The target is a DUF721 domain-containing protein from Chitinophaga.

Target sequence: MGDALRDYLNKSRLKPRLLEVKVQENWEQLMGKTIARYTQSIALIDGKLIITTAVGPLKQELMYSKDKILKLVNEMLEEPAIREVIIK

Starting nanobody, numbered sequentially like the target: QVQLVESGGGLVQAGGSLRLSCAASGRTSIIPVMGWFRQAPGKEREFVAAIDLSGGSTYYADSVKGRFTISRDNAKNTVYLQMNSLKPEDTAVYYCAAILWKFGTPSNPEDYDYWGQGTQVTVSS

This is the structural model for those sequences.
């Protein structure tokens, strides 16, 4: 194992990726089968949760619900990791 | 997680009435639609009624219009199905179901995210 400083730095660089995977793995449980089925991708970049879908009506529903999505995801992560939700 | 529990089923004479209840628990603040479906022996599950919890719009299968009424009590996270003028063909297991986010068609069972265990309704002639 590295020293405590090296471990801290490694965790800091890996933490956003680990949080991203946790959101991806829990997406269906958070949003249900229908939304999960039509979600193309989920990414977490610089505190931004980026949700991609090709389905217009779903984009509209997600856009209307950004604040609720942000709250649910941060509750699941047990920290305020997400500052913004972006629908593409 | 959402759990749905139906109650109010039973045996009733043709022409009679029953009131079904479906209580939702868990993460209920994000449920925009709740509905009822039924399945008779040897038949596919069919749509009965649904209610949009945010806007109050109601939807009914043609076979129950004028006889069944869906309503809600948002304070109790419960929907009701008032079934009047019951016929033997209404005999079925009745299932409560929920859509977590407003997306999809209330009459399409594939768009529902959660389902209850069902309650038996039997209408004798």
């Amino acid at each position: 194992m590295g020293d405590a400083l090296r471990d801290y730095l490694n965790k800091s660089r890996l933490k956003p990726r680990l949080l991203e995977v946790k959101v991806q793995e829990n997406w269906e449980q958070l949003m249900g089968k229908t939304i999960a089925r039509y979600t193309q991708s989920i990414a977490l970049i610089d505190g931004k949760l980026i949700i991609t879908t090709a389905v217009g009506p779903l984009k509209q529903e997600l856009m209307y619900s950004k604040d609720k999505i942000l709250k649910l995801v941060n509750e699941m992560l047990e920290e305020p990791a997400i500052r913004e939700v972006i629908i593409k | 997680q959402v759990q749905l529990v139906e109650s109010g089923g039973g045996l009733v004479q043709a022409g009679g009435s029953l009131r079904l209840s479906c209580a939702a628990s868990g993460r209920t603040s994000i449920i925009p639609v709740m509905g009822w479906f039924r399945q008779a022996p040897g038949k596919e599950r069919e749509f009965v009624a649904a209610i949009d919890l945010s806007g109050g719009s109601t939807y009914y299968a043609d076979s129950v219009k004028g006889r069944f009424t869906i309503s809600r009590d948002n304070a109790k996270n419960t929907v009701y199905l008032q079934m009047n003028s019951l016929k033997p063909e209404d005999t079925a297991v009745y299932y409560c179901a929920a859509i977590l986010w407003k997306f999809g068609t209330p009459s399409n069972p594939e768009d529902y995210d959660y389902w209850g265990q069902g309650t038996q309704v039997t209408v004798s002639s």

All structures and binding effects here, however plausible, are computed rather than measured.

## Step 1: G104D

The predicted outcome for G104D, compared with the starting design, is a loss. Gly104, in the binder's CDR3, makes no lasting contact with the target, yet with aspartate there the complex cannot be modelled reliably. The contacts do not explain this, though the loop may need glycine's flexibility. The starting design remains the template, the best design to date and the one we edit next.

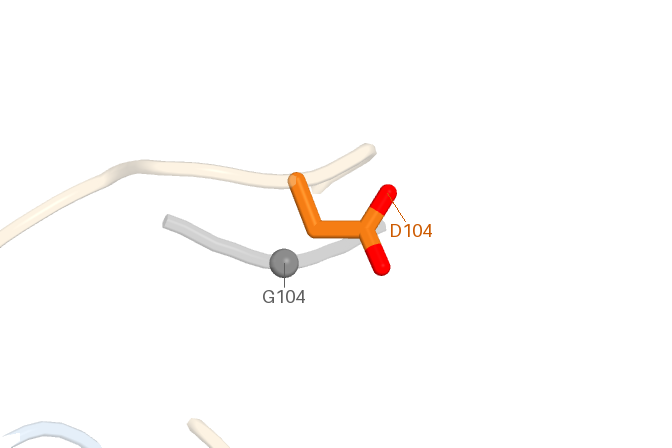
G104D, with no target residue near enough to draw; close-ups show the old side chain in gray, the new in orange and target residues in blue. In every panel, a dashed line is a polar contact in that particular model; only those that persist from model to model count as bonds in the text.

## Step 2: R27V+F103L

R27V+F103L is expected to lower affinity. In the template, CDR1's Arg27 hydrogen-bonds to the target's Leu30 backbone and lies against Leu72, while CDR3's Phe103 rests on the target's Thr34, Tyr38, Val55, Pro57 and Leu58. The variant has no dependable binding mode. Both side chains shrink, so either edit could be responsible, and neither is kept.

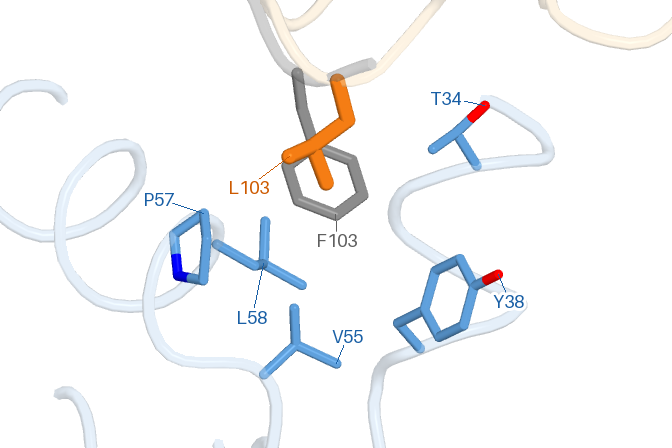
F103L beside target residues Thr34, Tyr38, Val55, Pro57 and Leu58.

## Step 3: D113K

D113K yields a much tighter binder in the model. Asp113, in CDR3, sits against the target's Gly32 and hydrogen-bonds to the backbone of Lys33 and Thr34. Lysine merely grazes the target's Gln29, and the nanobody settles into a different position.

The binder's Arg27 now forms a salt bridge with the target's Glu75, despite nearing the like-charged Lys71, and its Ile30 backbone hydrogen-bonds to Lys68. The binder's Gln1 leaves Gln29, and its Trp101 trades a hydrogen bond to the Met31 backbone for one to Leu30. The benefit probably comes from this repositioning, since the lysine itself touches so little. D113K enters the template.

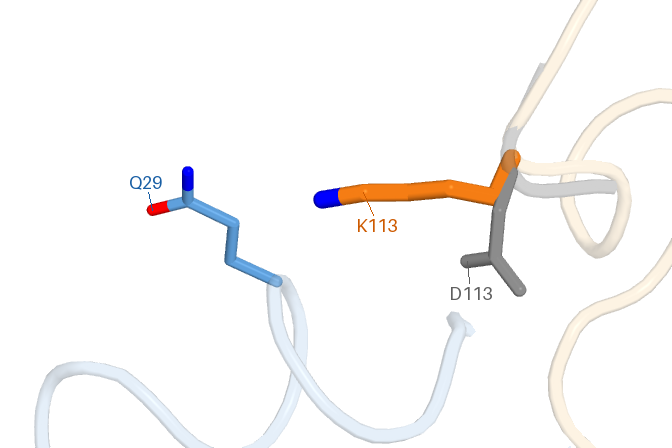
D113K near the target's Gln29, with the old binder laid onto the new pose.

## Step 4: W101E

W101E greatly weakens predicted binding. Besides its hydrogen bond, Trp101 in CDR3 fills a largely nonpolar patch formed by the target's Met31, Ile35, Ser65, Lys68, Ile69 and Leu72. With glutamate, no convincing complex emerges. A small, charged side chain is presumably a poor cover for this surface, and the template keeps tryptophan.

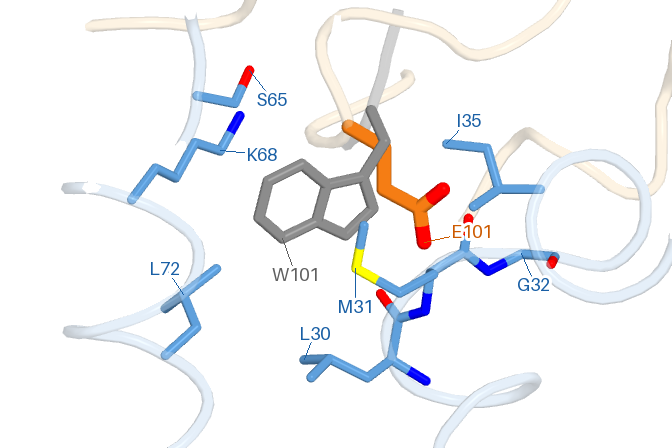
W101E laid onto the earlier pose, among target residues including Met31, Ile35, Lys68 and Leu72.

## Step 5: F103N

F103N may render the binder far less potent than the template. Phe103 spans the target's Thr34, Ile35, Tyr38, Pro57 and Leu58, whereas asparagine reaches only Thr34. The nanobody moves, and its Asp111 loses a hydrogen bond to the Thr34 backbone. As a lone edit, this suggests that the ring both covers nonpolar surface and steadies the loop. Phe103 stays.

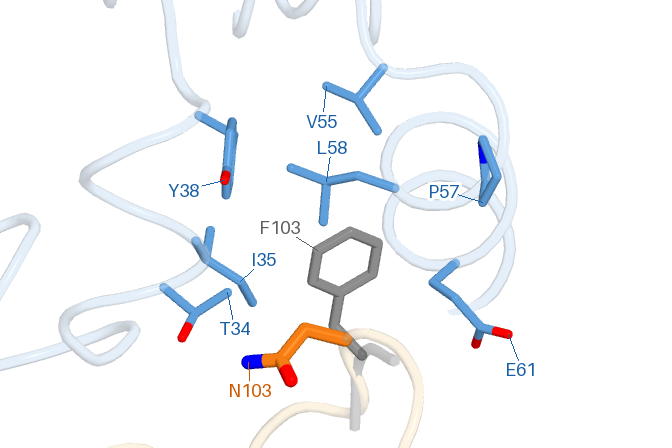
F103N with target residues including Thr34, Ile35, Tyr38, Pro57 and Leu58.

## Step 6: W101F+E110V

Against the template, the computed outcome for W101F+E110V is a gain. Phe101 gives up tryptophan's hydrogen bond and its contact with the target's Ile35, but nestles against Leu30, Met31, Ser65, Lys68, Ile69 and Leu72. Further along CDR3, Val110 still touches the target's Lys33, without glutamate's salt bridge.

Polar bonds disappear and the design still improves. A phenyl ring may suit the patch better, but we cannot divide the credit between the edits. Both enter the template.

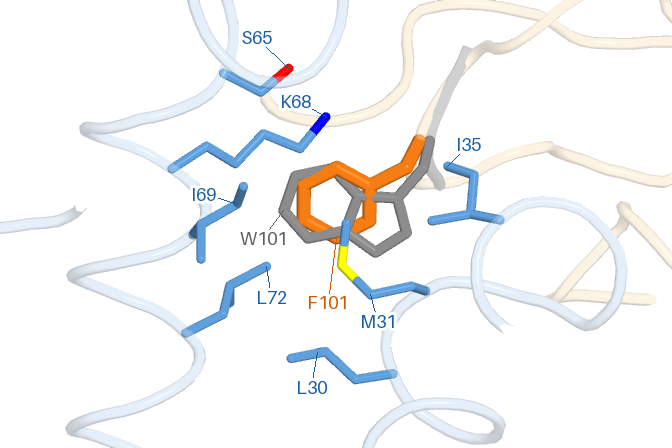
W101F among the target's Leu30, Met31, Ile35, Ser65, Lys68, Ile69 and Leu72.

## Step 7: P32D+V110E

P32D+V110E is expected to raise affinity. In CDR1, Pro32 only brushes the target's Lys68, while aspartate forms a salt bridge with it. Restoring Glu110 recovers the salt bridge to the target's Lys33, along with a hydrogen bond between their backbones. The binder's Asp111 also gains contacts with Lys33 and Thr34, although the side chain of its Leu100 slips off Lys68 and Leu72.

Each new acid meets a target lysine, a plausible source of the gain, though their separate shares are unknown. Both edits are carried forward.

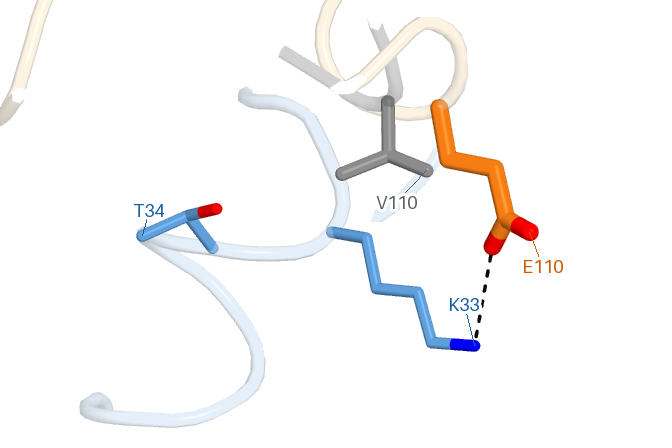
V110E next to the target's Lys33 and Thr34.

## Step 8: D32A+K113D

D32A+K113D yields a much looser binder in the model. Ala32 cannot form the salt bridge to the target's Lys68. Asp113 returns to the target's Gly32 and the Lys33 backbone, and the nanobody shifts again, costing Glu110 its backbone bond to Lys33 and rearranging the contacts of Phe101 and Phe103.

As in step 3, aspartate at 113 has more direct contact than lysine yet belongs to the poorer design. Here the missing salt bridge may contribute too. The template is unchanged.

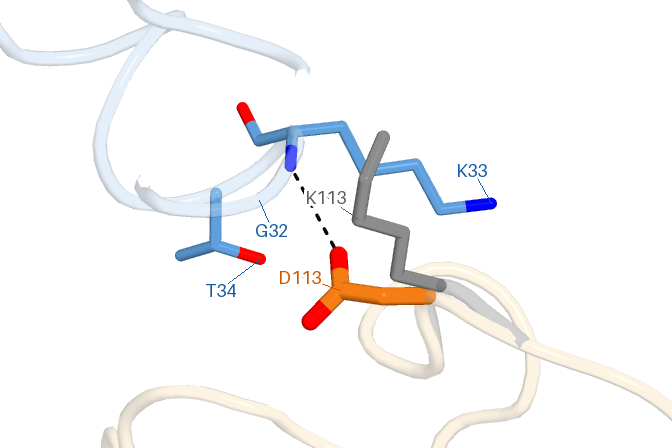
K113D by the target's Gly32, Lys33 and Thr34, with the old binder laid onto the new pose.

## Step 9: F103Y+E110Y

F103Y+E110Y leaves predicted binding about the same. Tyr103 keeps phenylalanine's contacts with the target's Thr34, Ile35, Pro57 and Leu58 and adds Tyr38. Tyr110 loses the salt bridge to the target's Lys33 but still lies against it and retains the backbone bond. Both positions appear to tolerate tyrosine, although opposing effects could be cancelling. Neither edit is adopted.

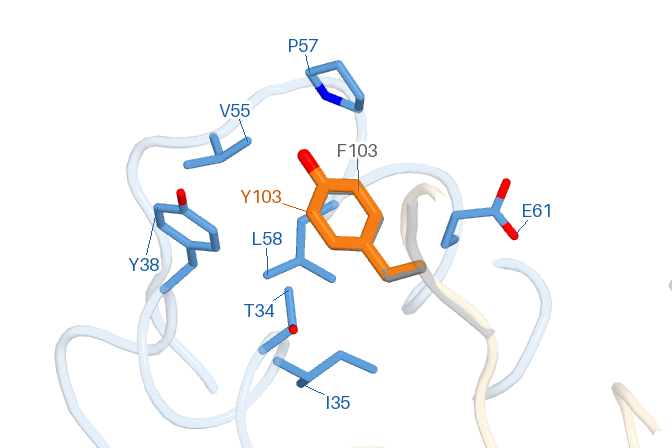
F103Y with target residues including Thr34, Ile35, Tyr38, Pro57 and Leu58.

## Step 10: F101L+F103L

F101L+F103L may make the binder far less potent. In the template, Phe101 covers the target patch around Met31 and Ile69, and Phe103 the one around Pro57 and Leu58. With leucine at both positions, the model cannot place the binder with any certainty. Leucine is hydrophobic too, so the rings' size and flat shape probably matter. The template keeps both.

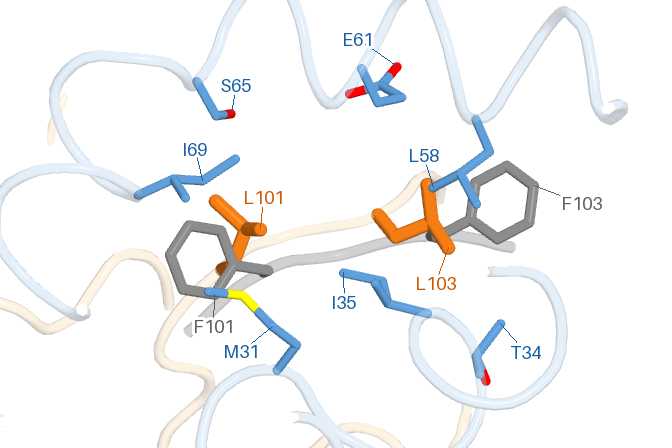
F101L+F103L near target residues including Met31, Thr34, Ile35, Leu58 and Ile69.

## Step 11: D111I

The predicted outcome for D111I, relative to the template, is a large loss. Asp111, in CDR3, hydrogen-bonds to the backbone of the target's Lys33 and Thr34 and to the Thr34 side chain. Isoleucine still touches Thr34, but its side chain cannot hydrogen-bond.

The disruption spreads: the binder's Glu110 loses its backbone bond and close fit with Lys33, and its Asp32 nears the target's like-charged Glu61. Asp111 seems to pin this part of the loop to the target, and it stays.

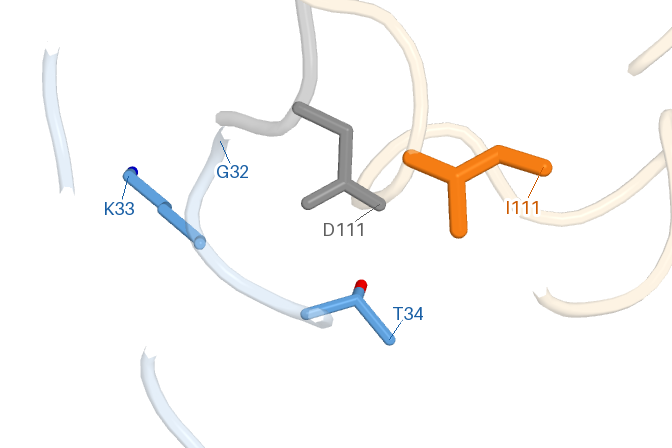
D111I facing the target's Gly32, Lys33 and Thr34.

## Step 12: L100F+F101L

L100F+F101L is expected to reduce affinity. The pair moves a ring one place back along CDR3. Phe100 keeps leucine's backbone hydrogen bond to the target's Lys68 and takes over contacts with Met31, Lys68, Ile69 and Leu72, while Leu101 reaches only Met31, Ile35 and Ser65. The relocated ring may partly compensate, which would explain a milder loss than in step 10. The template stands.

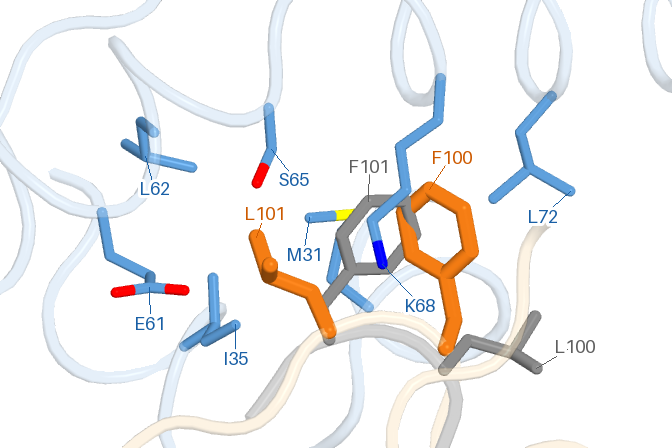
L100F+F101L among target residues including Met31, Ile35, Ser65, Lys68 and Leu72.

## Step 13: F101M+K102P

F101M+K102P yields a much weaker binder in the model. Met101 holds on to the target's Met31, Ser65, Lys68 and Ile69 but misses Leu30 and Leu72. The binder's Lys102 only skims the target's Glu61, and proline likewise skims Glu61 and Ile35. Poorer coverage by methionine, a loop constrained by proline, or both could account for the loss. Neither edit is kept.

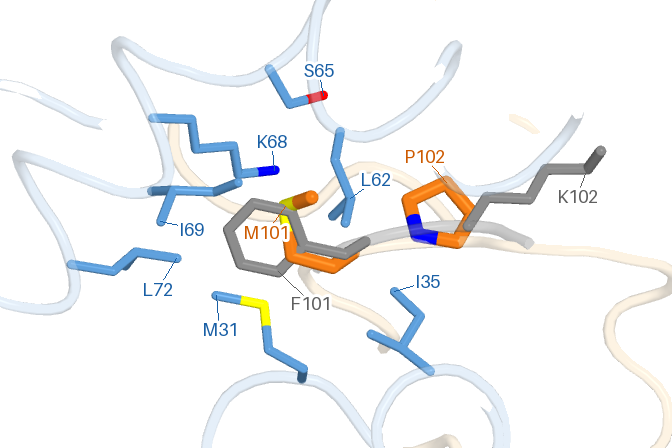
F101M+K102P with target residues including Met31, Ile35, Ser65, Lys68, Ile69 and Leu72.

## Step 14: I30F

I30F leaves computed binding essentially unchanged. In CDR1, Ile30 leans on the target's Lys68 and hydrogen-bonds to it through its backbone. Phenylalanine preserves both interactions and extends to the target's Lys71 and Leu72, while the binder's Phe103 picks up Tyr38. There is apparently room for a ring here, but extra contact need not bring a benefit. The template retains Ile30.

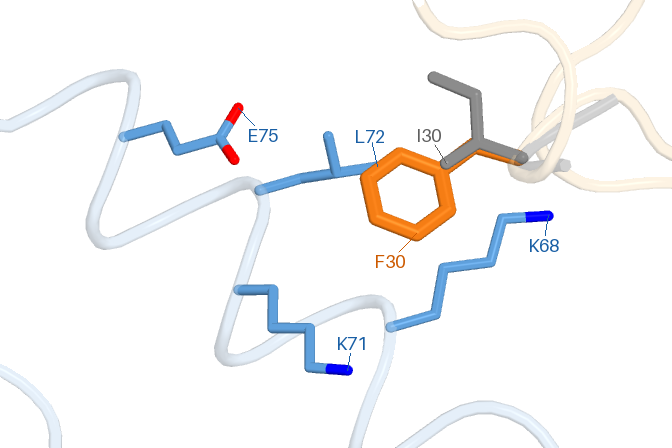
I30F alongside the target's Lys68, Lys71, Leu72 and Glu75.

## Step 15: F101I+F103L

F101I+F103L may leave the binder far less potent than the template. Ile101 loses the target's Leu30, Ser65 and Leu72 while gaining Ile35, and Leu103 no longer reaches Pro57. The binder's Leu100 now meets Leu72, evidently without making up the difference. As in step 10, branched aliphatic side chains seem unable to replace the pair of rings, and the edits are dropped.

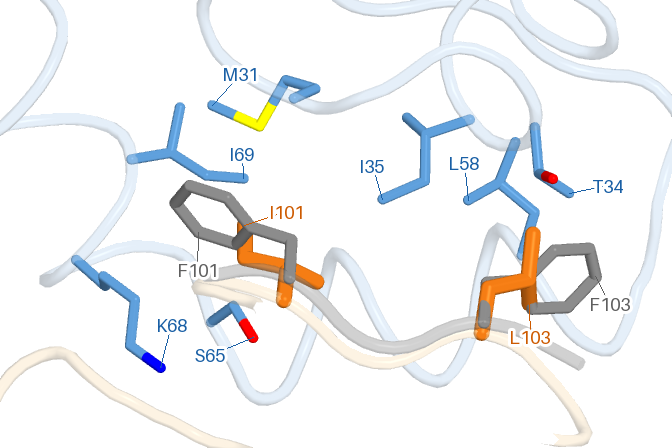
F101I+F103L near target residues including Met31, Thr34, Ile35, Leu58, Lys68 and Ile69.

## Step 16: F101S+F103E

With the template as reference, the modelled outcome for F101S+F103E is a large loss. The rings that covered the target's Met31 and Leu58 patches give way to a small polar group and an acid, and no credible binding mode remains. Both edits probably leave nonpolar surface unmatched, so neither can be singled out. The template is unchanged.

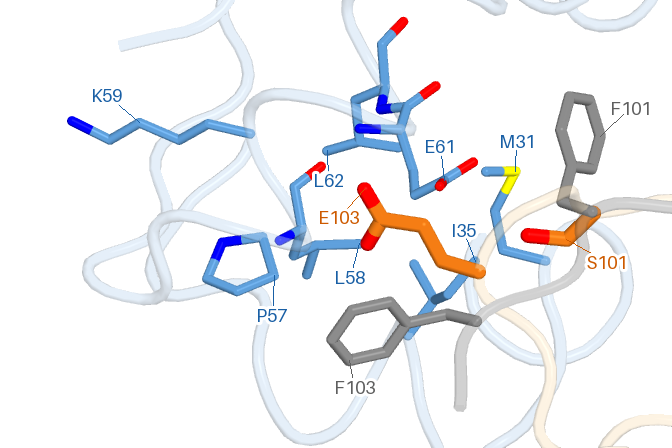
F101S+F103E laid onto the earlier pose, by target residues including Met31, Ile35, Pro57, Leu58 and Glu61.

## Step 17: F101E

F101E is expected to lower affinity sharply. Glutamate finds polar partners on the target, a hydrogen bond to Ser65 and a salt bridge to Lys68, and touches Met31 and Ile35. However, it abandons Leu30, Ile69 and Leu72 and comes close to the like-charged Glu61. Together with step 4, this suggests that polar bonds cannot repay the loss of an aromatic ring here. Phe101 stays.

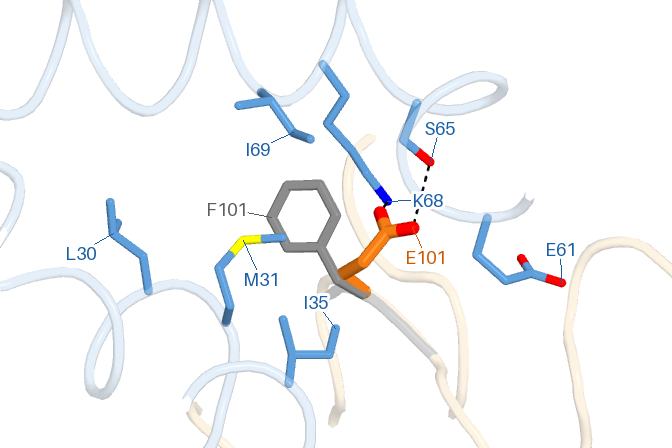
F101E among target residues including Leu30, Met31, Glu61, Ser65, Lys68 and Ile69.

## The final design

The best design overall is the template from step 7, which differs from the start by P32D+W101F+D113K. Its interface is modelled with confidence, and it is predicted to bind far better than the starting nanobody.

Final sequence: QVQLVESGGGLVQAGGSLRLSCAASGRTSIIDVMGWFRQAPGKEREFVAAIDLSGGSTYYADSVKGRFTISRDNAKNTVYLQMNSLKPEDTAVYYCAAILFKFGTPSNPEDYKYWGQGTQVTVSS

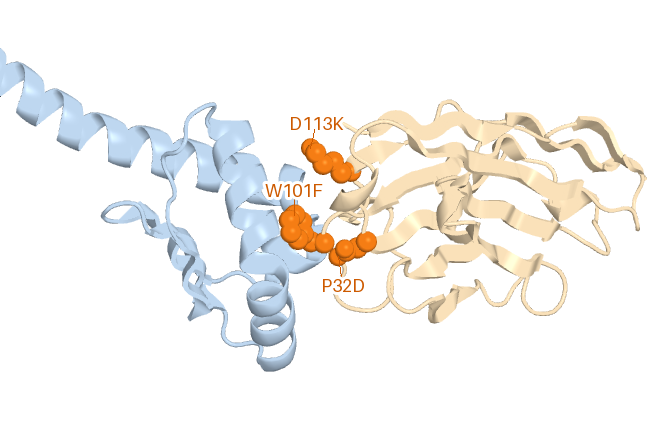
The whole final complex, with the target in pale blue, the binder in pale orange and the side chains that differ from the start as orange spheres.

## What this target wants

The predictions favor an aromatic pair in CDR3. Position 101 covers the target's Leu30, Met31, Ile69 and Leu72, and the best designs have phenylalanine there. Position 103 covers Thr34, Ile35, Pro57 and Leu58, with phenylalanine or apparently tyrosine.

Around these rings, the predictions favor polar anchors. The binder's Asp111 hydrogen-bonds to the target's Lys33 and Thr34, its Asp32 pairs with Lys68, and its Arg27 with Glu75, though only Asp111 is tested alone. The binder's Glu110 pairs with Lys33 but seems more replaceable, as does its Ile30. At 113, lysine is preferred to aspartate, probably for the binding position it allows.

Avoid aliphatic, small polar or acidic side chains at 101 and 103, since every variant carrying one is predicted to bind worse. The models also argue against trading Asp111 for a nonpolar residue, or Gly104 for aspartate.